# Designing a nanobody against a DUF600 family protein

The target is a DUF600 family protein from Gammaproteobacteria.

Target sequence: MDMTIDDVYAGIGQQIADAISDDWSEAWLFVEFFEDAANFKGEYNSNSERKFFKVGYKAYKSFKKLYEITTEGESNRWNRAKFTLYPTGKFNINFEWDQDLADEIAANS

Starting nanobody, numbered sequentially along the chain: QLQLVESGGGLVQAGGSMRLSCAASRNISDYGMGWHRQAPGKQRELVAKIGLTFIKYADSVKGRFTISRDNTKNTVYLQMNSLKVEDTAVYYCAARGDSPSEYYWGQGTQVTVSS

In silico complex, binder last:
Amino acid sequence: MDMTIDDVYAGIGQQIADAISDDWSEAWLFVEFFEDAANFKGEYNSNSERKFFKVGYKAYKSFKKLYEITTEGESNRWNRAKFTLYPTGKFNINFEWDQDLADEIAANS
Amino acid sequence: QLQLVESGGGLVQAGGSMRLSCAASRNISDYGMGWHRQAPGKQRELVAKIGLTFIKYADSVKGRFTISRDNTKNTVYLQMNSLKVEDTAVYYCAARGDSPSEYYWGQGTQVTVSS
């Protein structure tokens, strides 16, 4: 199965929308990504209140595929991502390299 | 200002089908569109919504209702099948943009499901 990056992004968006039962105005999925694991924190605004949601293994598979696509070149590595979703279905994603996180993981492996 | 007008409501027997329409006053391609309902004495609840990258249904209507949109007609639809008495409510069309202040509602259309 050959997924485009747009397919991966749409899948992430659908997973976020599936995970939120409330009416919401903006949603975020914060990711700490490692080679064989990921931590997720889901947040959204509903009626001016910040609330939380959870995602599971399907989200890890999506971000693993995203990592493979976005790092095919050298020097593109990241270990944090923020996926922002709007009710329109539009989205934005930001990637970051956090050296403190990398050092912490290396020290505990 | 986006204006939304629902139509297609009425009386239907349980087990029957009905299609609601929501006509928008201008282009809806960049809006998340949805249907909500409010039964007598209850809070308004989400029924279905459709965005650029997702479709979401309330658990109570999954498999029976289908939301769709025709951007060329600036119209959103709700196809309701296998209707139940508990689906009786005023159904509202809603639209959301990217900003929290971009949230628009129609006046509603009554759906009554008789046993």

All structures, and the effects of all substitutions, are computed predictions rather than measurements.

## CDR2 and the neighbouring loops

What happens when Phe54Met replaces an aromatic ring in the binder's CDR2? Predicted affinity is far lower. Phe54 lies against the target's Gln14, Ala17, Trp24, Leu85, Pro87 and Gly89, whereas the methionine variant cannot be placed reliably. A flexible chain probably fills this largely nonpolar site less well than a broad ring.

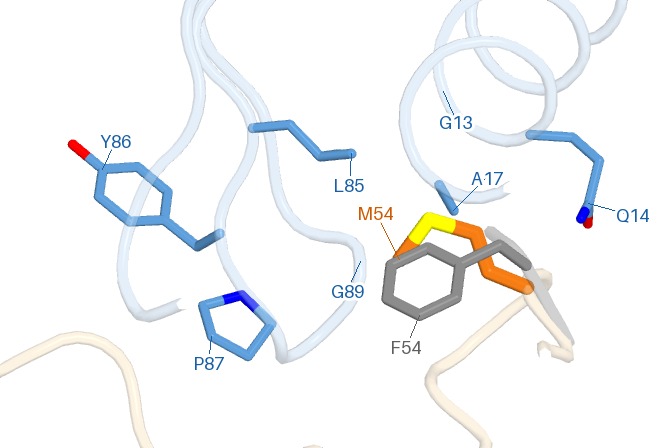
Phe54Met near target Gln14, Ala17 and Leu85, with the old side chain gray, the new one orange and target residues blue. Dashes in these pictures mark polar contacts in a single prediction; the description keeps to bonds found in a majority of the models.

How does Thr53Val fare next door? It is predicted to impair binding. Threonine touches target Gly89 and hydrogen-bonds to its backbone. Valine is similar in size but lacks the hydroxyl, which may explain why the variant has no dependable pose.

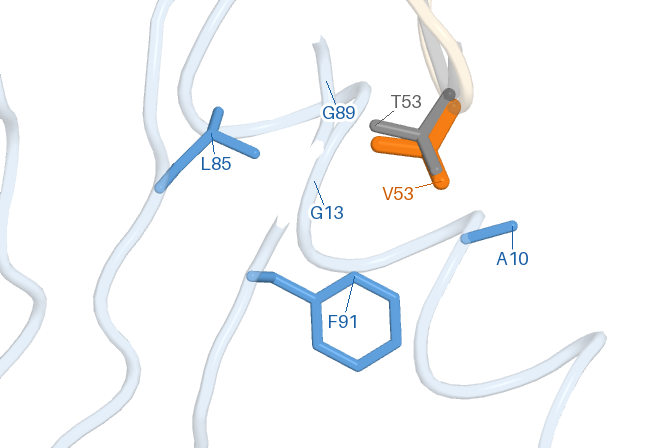
Thr53Val beside target Ala10, Leu85, Gly89 and Phe91.

What if Asp30Asn and Tyr31Leu in CDR1 come together with Arg96Tyr in CDR3? The modelled interface deteriorates, and its geometry becomes uncertain. In the parent, the best design so far, Asp30 and Arg96 form salt bridges with target Lys90 and Asp23 respectively, while Tyr31 grazes target Thr88. Removing both charges could be costly, but this step cannot apportion the blame.

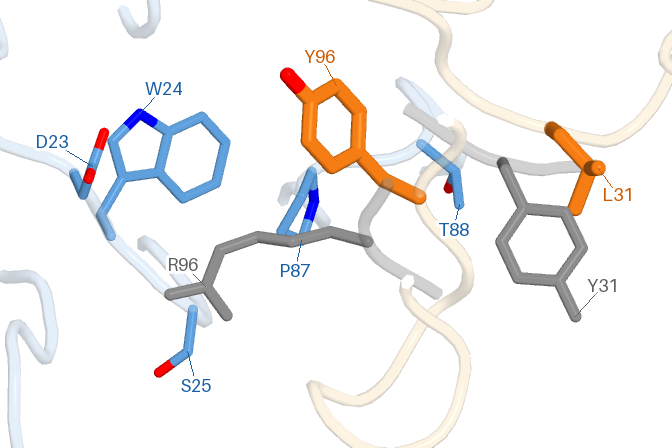
Arg96Tyr and Tyr31Leu with target Asp23, Ser25, Pro87 and Thr88.

What does Thr53Ile do in CDR2? Predicted affinity is higher, and this design becomes the parent. The hydrogen bond to target Gly89 disappears, but isoleucine nestles against the target's Ala10, Leu85, Gly89 and Phe91. With one more carbon than valine, it may reach enough hydrophobic surface to repay the lost bond.

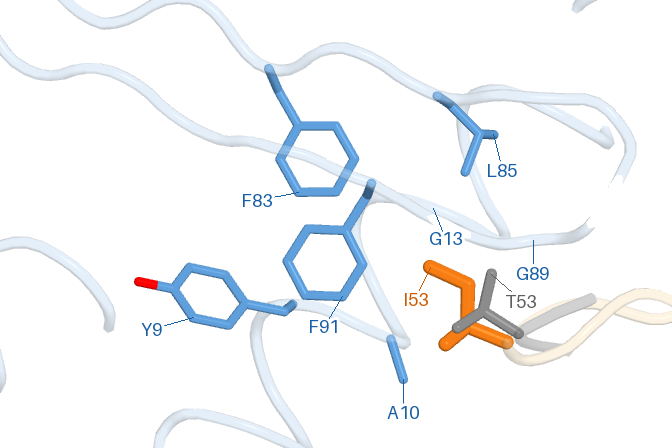
Thr53Ile among target Ala10, Leu85, Gly89 and Phe91.

## Around the target's Pro87 and Thr88

How does the binder respond to Tyr31Gln in CDR1? The modelled interface deteriorates sharply, so tyrosine stays. Tyr31 only brushes target Thr88, yet the variant has no trustworthy placement. The contacts do not explain so large an effect.

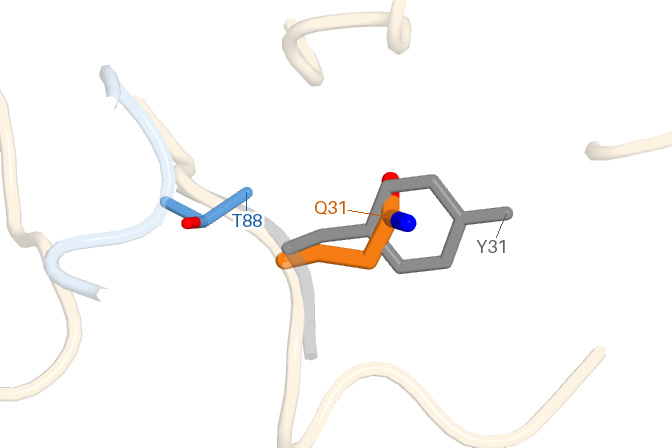
Tyr31Gln, laid onto the parent's pose, near target Thr88.

What comes of adding a methyl group to CDR2 with Gly51Ala? Predicted affinity is much higher, and the substitution is carried forward. Glycine skims the target's Pro87, Thr88 and Gly89, whereas alanine rests against Thr88. Binder Lys56 loses a hydrogen bond to the backbone of target Asp18, but the methyl may outweigh this by filling a small gap or steadying the loop.

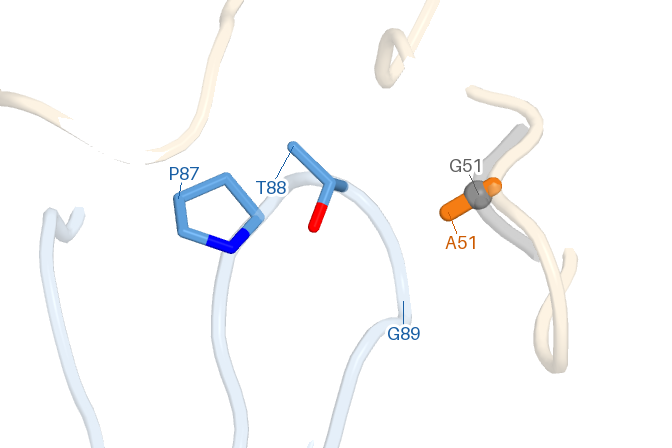
Gly51Ala facing target Pro87, Thr88 and Gly89.

And what of adding a hydroxyl with Phe54Tyr? This is predicted to impair binding, and the parent stands. Tyrosine keeps the ring's packing partners and even adds a hydrogen bond to the backbone of target Pro87. Perhaps burying the polar group costs more than that bond returns.

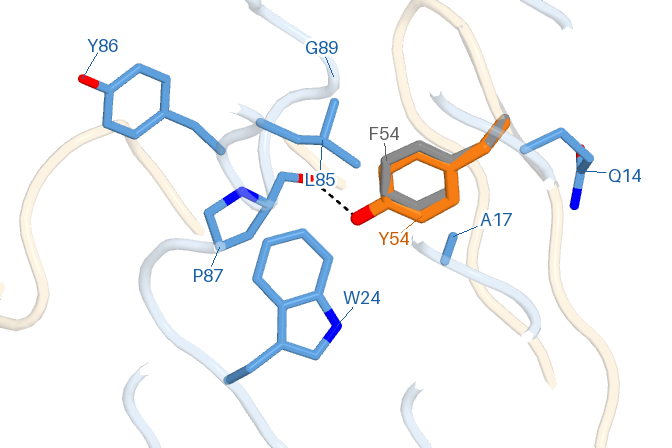
Phe54Tyr amid target Ala17, Trp24, Leu85 and Pro87.

What follows from combining Gly32Gln in CDR1 with Gly97Thr and Tyr103Lys in CDR3? The modelled interface improves, and all three enter the parent. Gln32 leans on target Pro87 and hydrogen-bonds to its backbone, where glycine hardly made contact. Thr97 stays peripheral, and Lys103 replaces tyrosine's hydrogen bond and packing at target Asp23 with a salt bridge.

Nearby, binder Asp98 gains contact with the target's Tyr86 and Pro87 and a hydrogen bond to the Thr88 backbone, but gives up its salt bridge with target Lys90. Binder Arg96 loses a hydrogen bond to the backbone of target Trp24. No single substitution can take the credit.

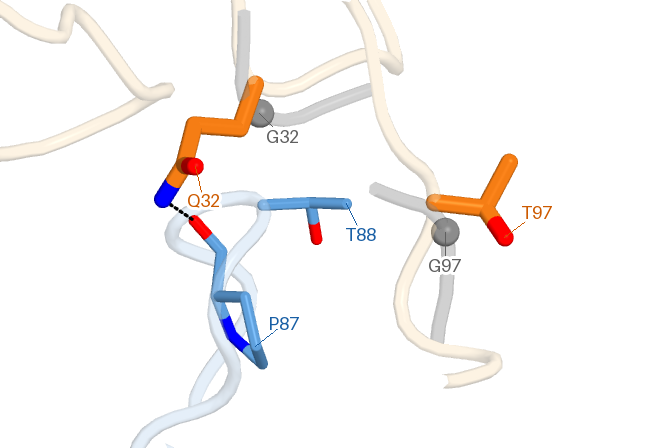
Gly32Gln and Gly97Thr beside target Pro87 and Thr88.

## CDR2 between the target's helix and strands

Does trimming the binder with Ile55Val matter? Predicted affinity is essentially unchanged, and the parent keeps isoleucine. Both residues hydrogen-bond to target Gln14 through their own backbone, so the side chain probably contributes little.

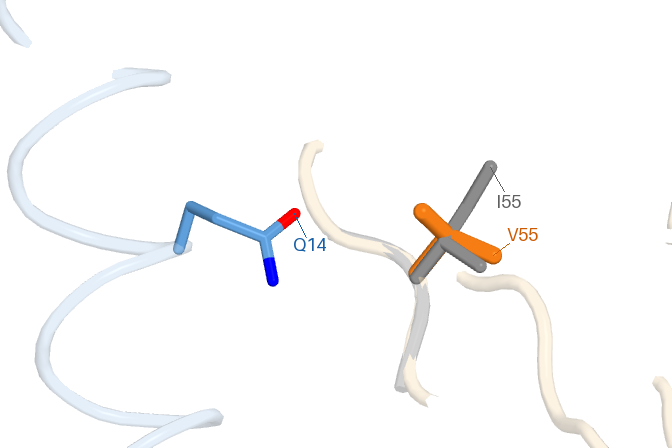
Ile55Val next to target Gln14.

What happens when Ile53Asn brings an amide into CDR2? Predicted affinity falls steeply, so Ile53 remains. Asparagine touches target Ala10 and restores a hydrogen bond to the Gly89 backbone, but no longer packs against the target's Leu85 or Phe91. A polar bond appears to be a poor exchange for that hydrophobic contact.

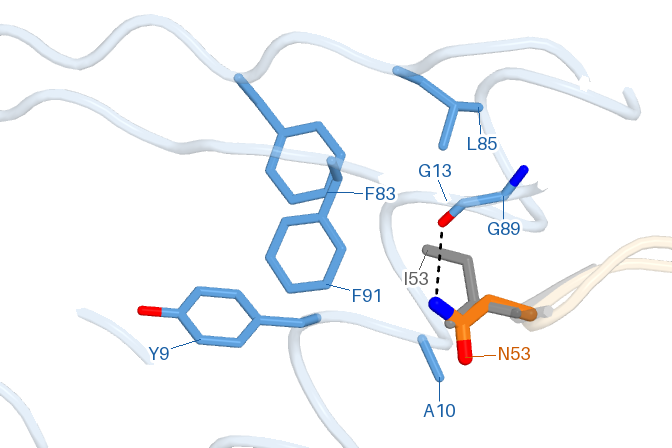
Ile53Asn with target Ala10, Leu85, Gly89 and Phe91.

How does the adjacent Leu52Thr compare with the parent? The modelled interface is about as good, and leucine is retained. Threonine preserves the main-chain hydrogen bond with target Thr88. It trades leucine's packing on the target's Thr88, Gly89 and Lys90 for hydrogen bonds to the backbone of the first two, apparently an even exchange.

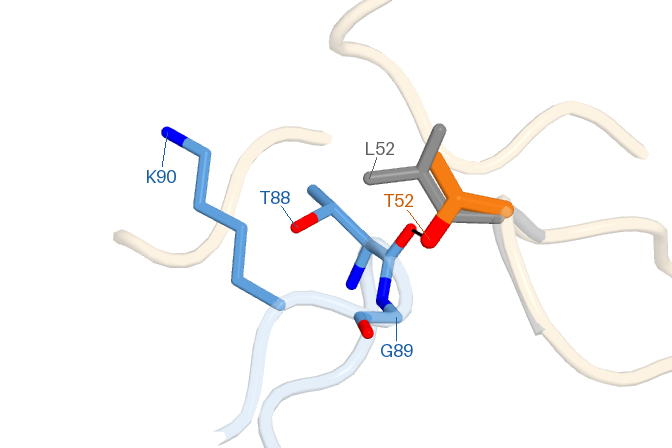
Leu52Thr alongside target Thr88, Gly89 and Lys90.

Suppose Ala51Leu, Leu52Asn and Ile53Thr change three consecutive binder residues? This step is predicted to impair binding severely and is dropped. Leu51 spreads beyond target Thr88 to Trp24, Pro87 and Gly89. Asn52 keeps the main-chain bond with less packing, and Thr53 leaves the hydrophobic patch, merely grazing target Gln14.

Binder Phe54 shifts from the target's Ala17 and Trp24 to Ala10 and Gly13, while binder Gln32 stops packing against target Pro87. The bulky Leu51 may displace the ring, though it is not tested alone.

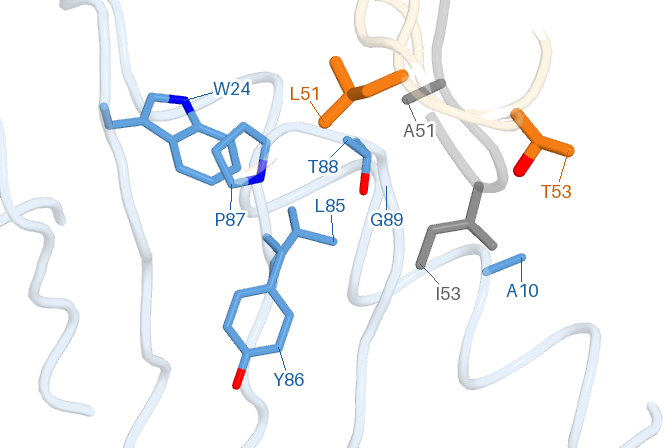
Ala51Leu and Ile53Thr with target Ala10, Trp24, Pro87 and Thr88.

What do Ile53Gln and Ile55Tyr in CDR2 do alongside Arg96Phe in CDR3? Predicted affinity is far lower, and none is kept. Gln53 retains isoleucine's contacts except with target Leu85, and Tyr55 keeps the backbone bond to target Gln14. Phe96 only brushes target Thr88, and the salt bridges from binder positions 96 and 103 to target Asp23 both vanish. Lost charge pairing and poorer hydrophobic packing may each contribute.

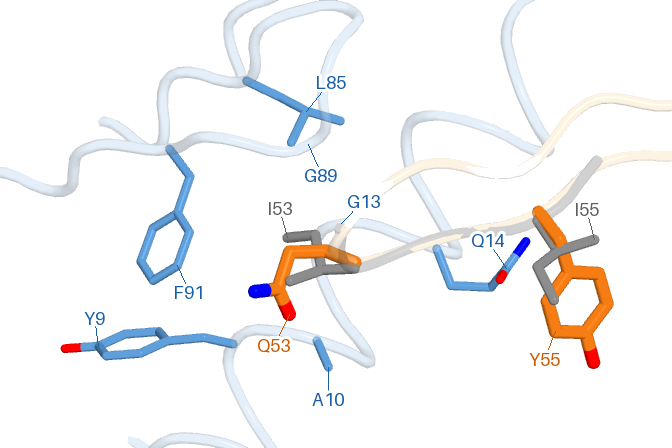
Ile53Gln and Ile55Tyr near target Ala10, Gln14, Leu85 and Phe91.

## CDR3 and the patch facing binder position 53

What does Pro100Glu bring to CDR3? Predicted affinity holds about level, so proline stays. Glutamate turns a glancing contact with target Ser25 into packing and a hydrogen bond. The loss of proline's rigidity may offset those additions.

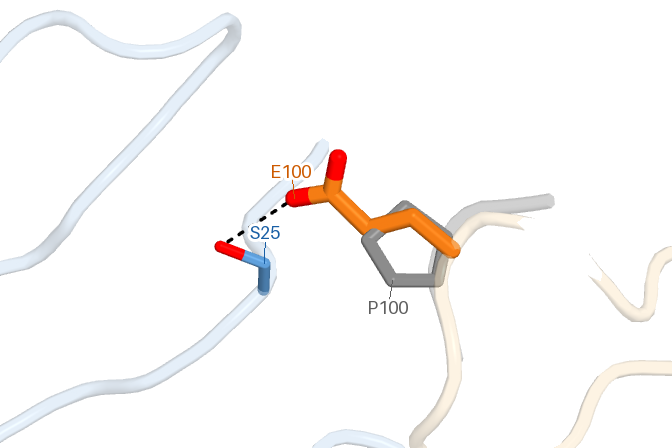
Pro100Glu beside target Ser25.

How does Ile53Thr behave on its own in this parent? The modelled interface deteriorates, and isoleucine is kept. Threonine still meets the target's Ala10, Gly89 and Phe91 and hydrogen-bonds to the Gly89 backbone, but loses target Leu85. This again suggests that nonpolar reach matters more here than the bond.

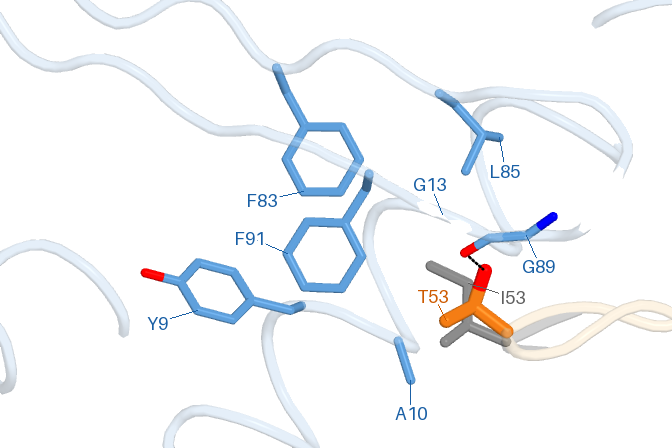
Ile53Thr among target Ala10, Leu85, Gly89 and Phe91.

Does adding a charge to CDR3 with Ser99Asp make a difference? Predicted binding is much the same, and the parent is unchanged. Neither residue makes a lasting contact with the target, which probably explains the indifference.

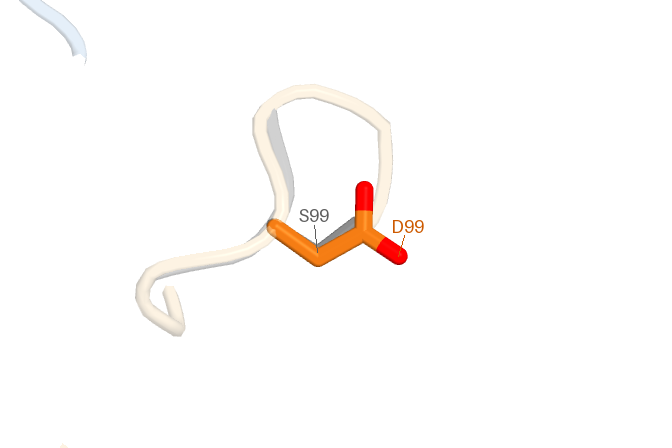
Ser99Asp, with no target residue close enough to be drawn.

## The whole interface

The best design carries Gly32Gln, Gly51Ala, Thr53Ile, Gly97Thr and Tyr103Lys. Its predicted affinity is far higher than the starting nanobody's, and its interface is modelled with confidence.

Final sequence: QLQLVESGGGLVQAGGSMRLSCAASRNISDYQMGWHRQAPGKQRELVAKIALIFIKYADSVKGRFTISRDNTKNTVYLQMNSLKVEDTAVYYCAARTDSPSEKYWGQGTQVTVSS

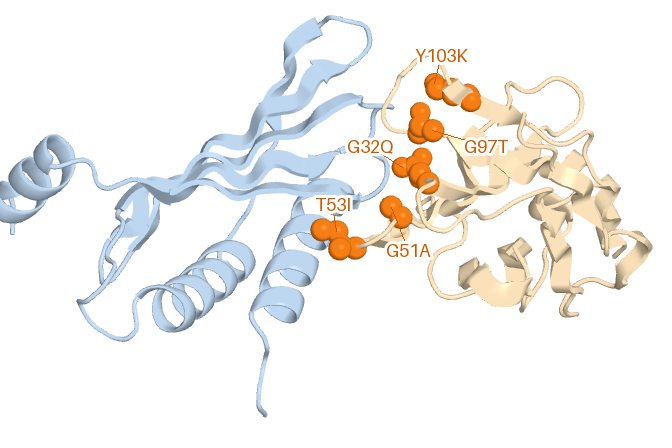
The final complex, with the target pale blue, the binder pale orange and side chains that differ from the start as orange spheres.

The predictions favor a closely fitted, nonpolar CDR2. That means a small alanine at binder position 51 against target Thr88, isoleucine at 53 reaching target Leu85 and Phe91, and phenylalanine at 54 against target Ala17, Trp24 and Leu85. Binder positions 52 and 55 bond through their backbones and tolerate threonine and valine respectively.

Around this core, the favored design is polar. Its Arg96 and Lys103 pair with target Asp23, its Gln32 and Asp98 hold the target's Pro87–Thr88 loop, and its Lys56 bonds to the backbone of target Ala17 and Ile20. None of these is tested alone, so their individual worth is less certain.

The predictions argue against methionine or tyrosine at binder position 54, shorter or polar side chains at 53, and glutamine in place of Tyr31. More tentatively, they disfavor bulk at 51 and the removal of Arg96. In the core, they reward a snug hydrophobic fit over an extra hydrogen bond.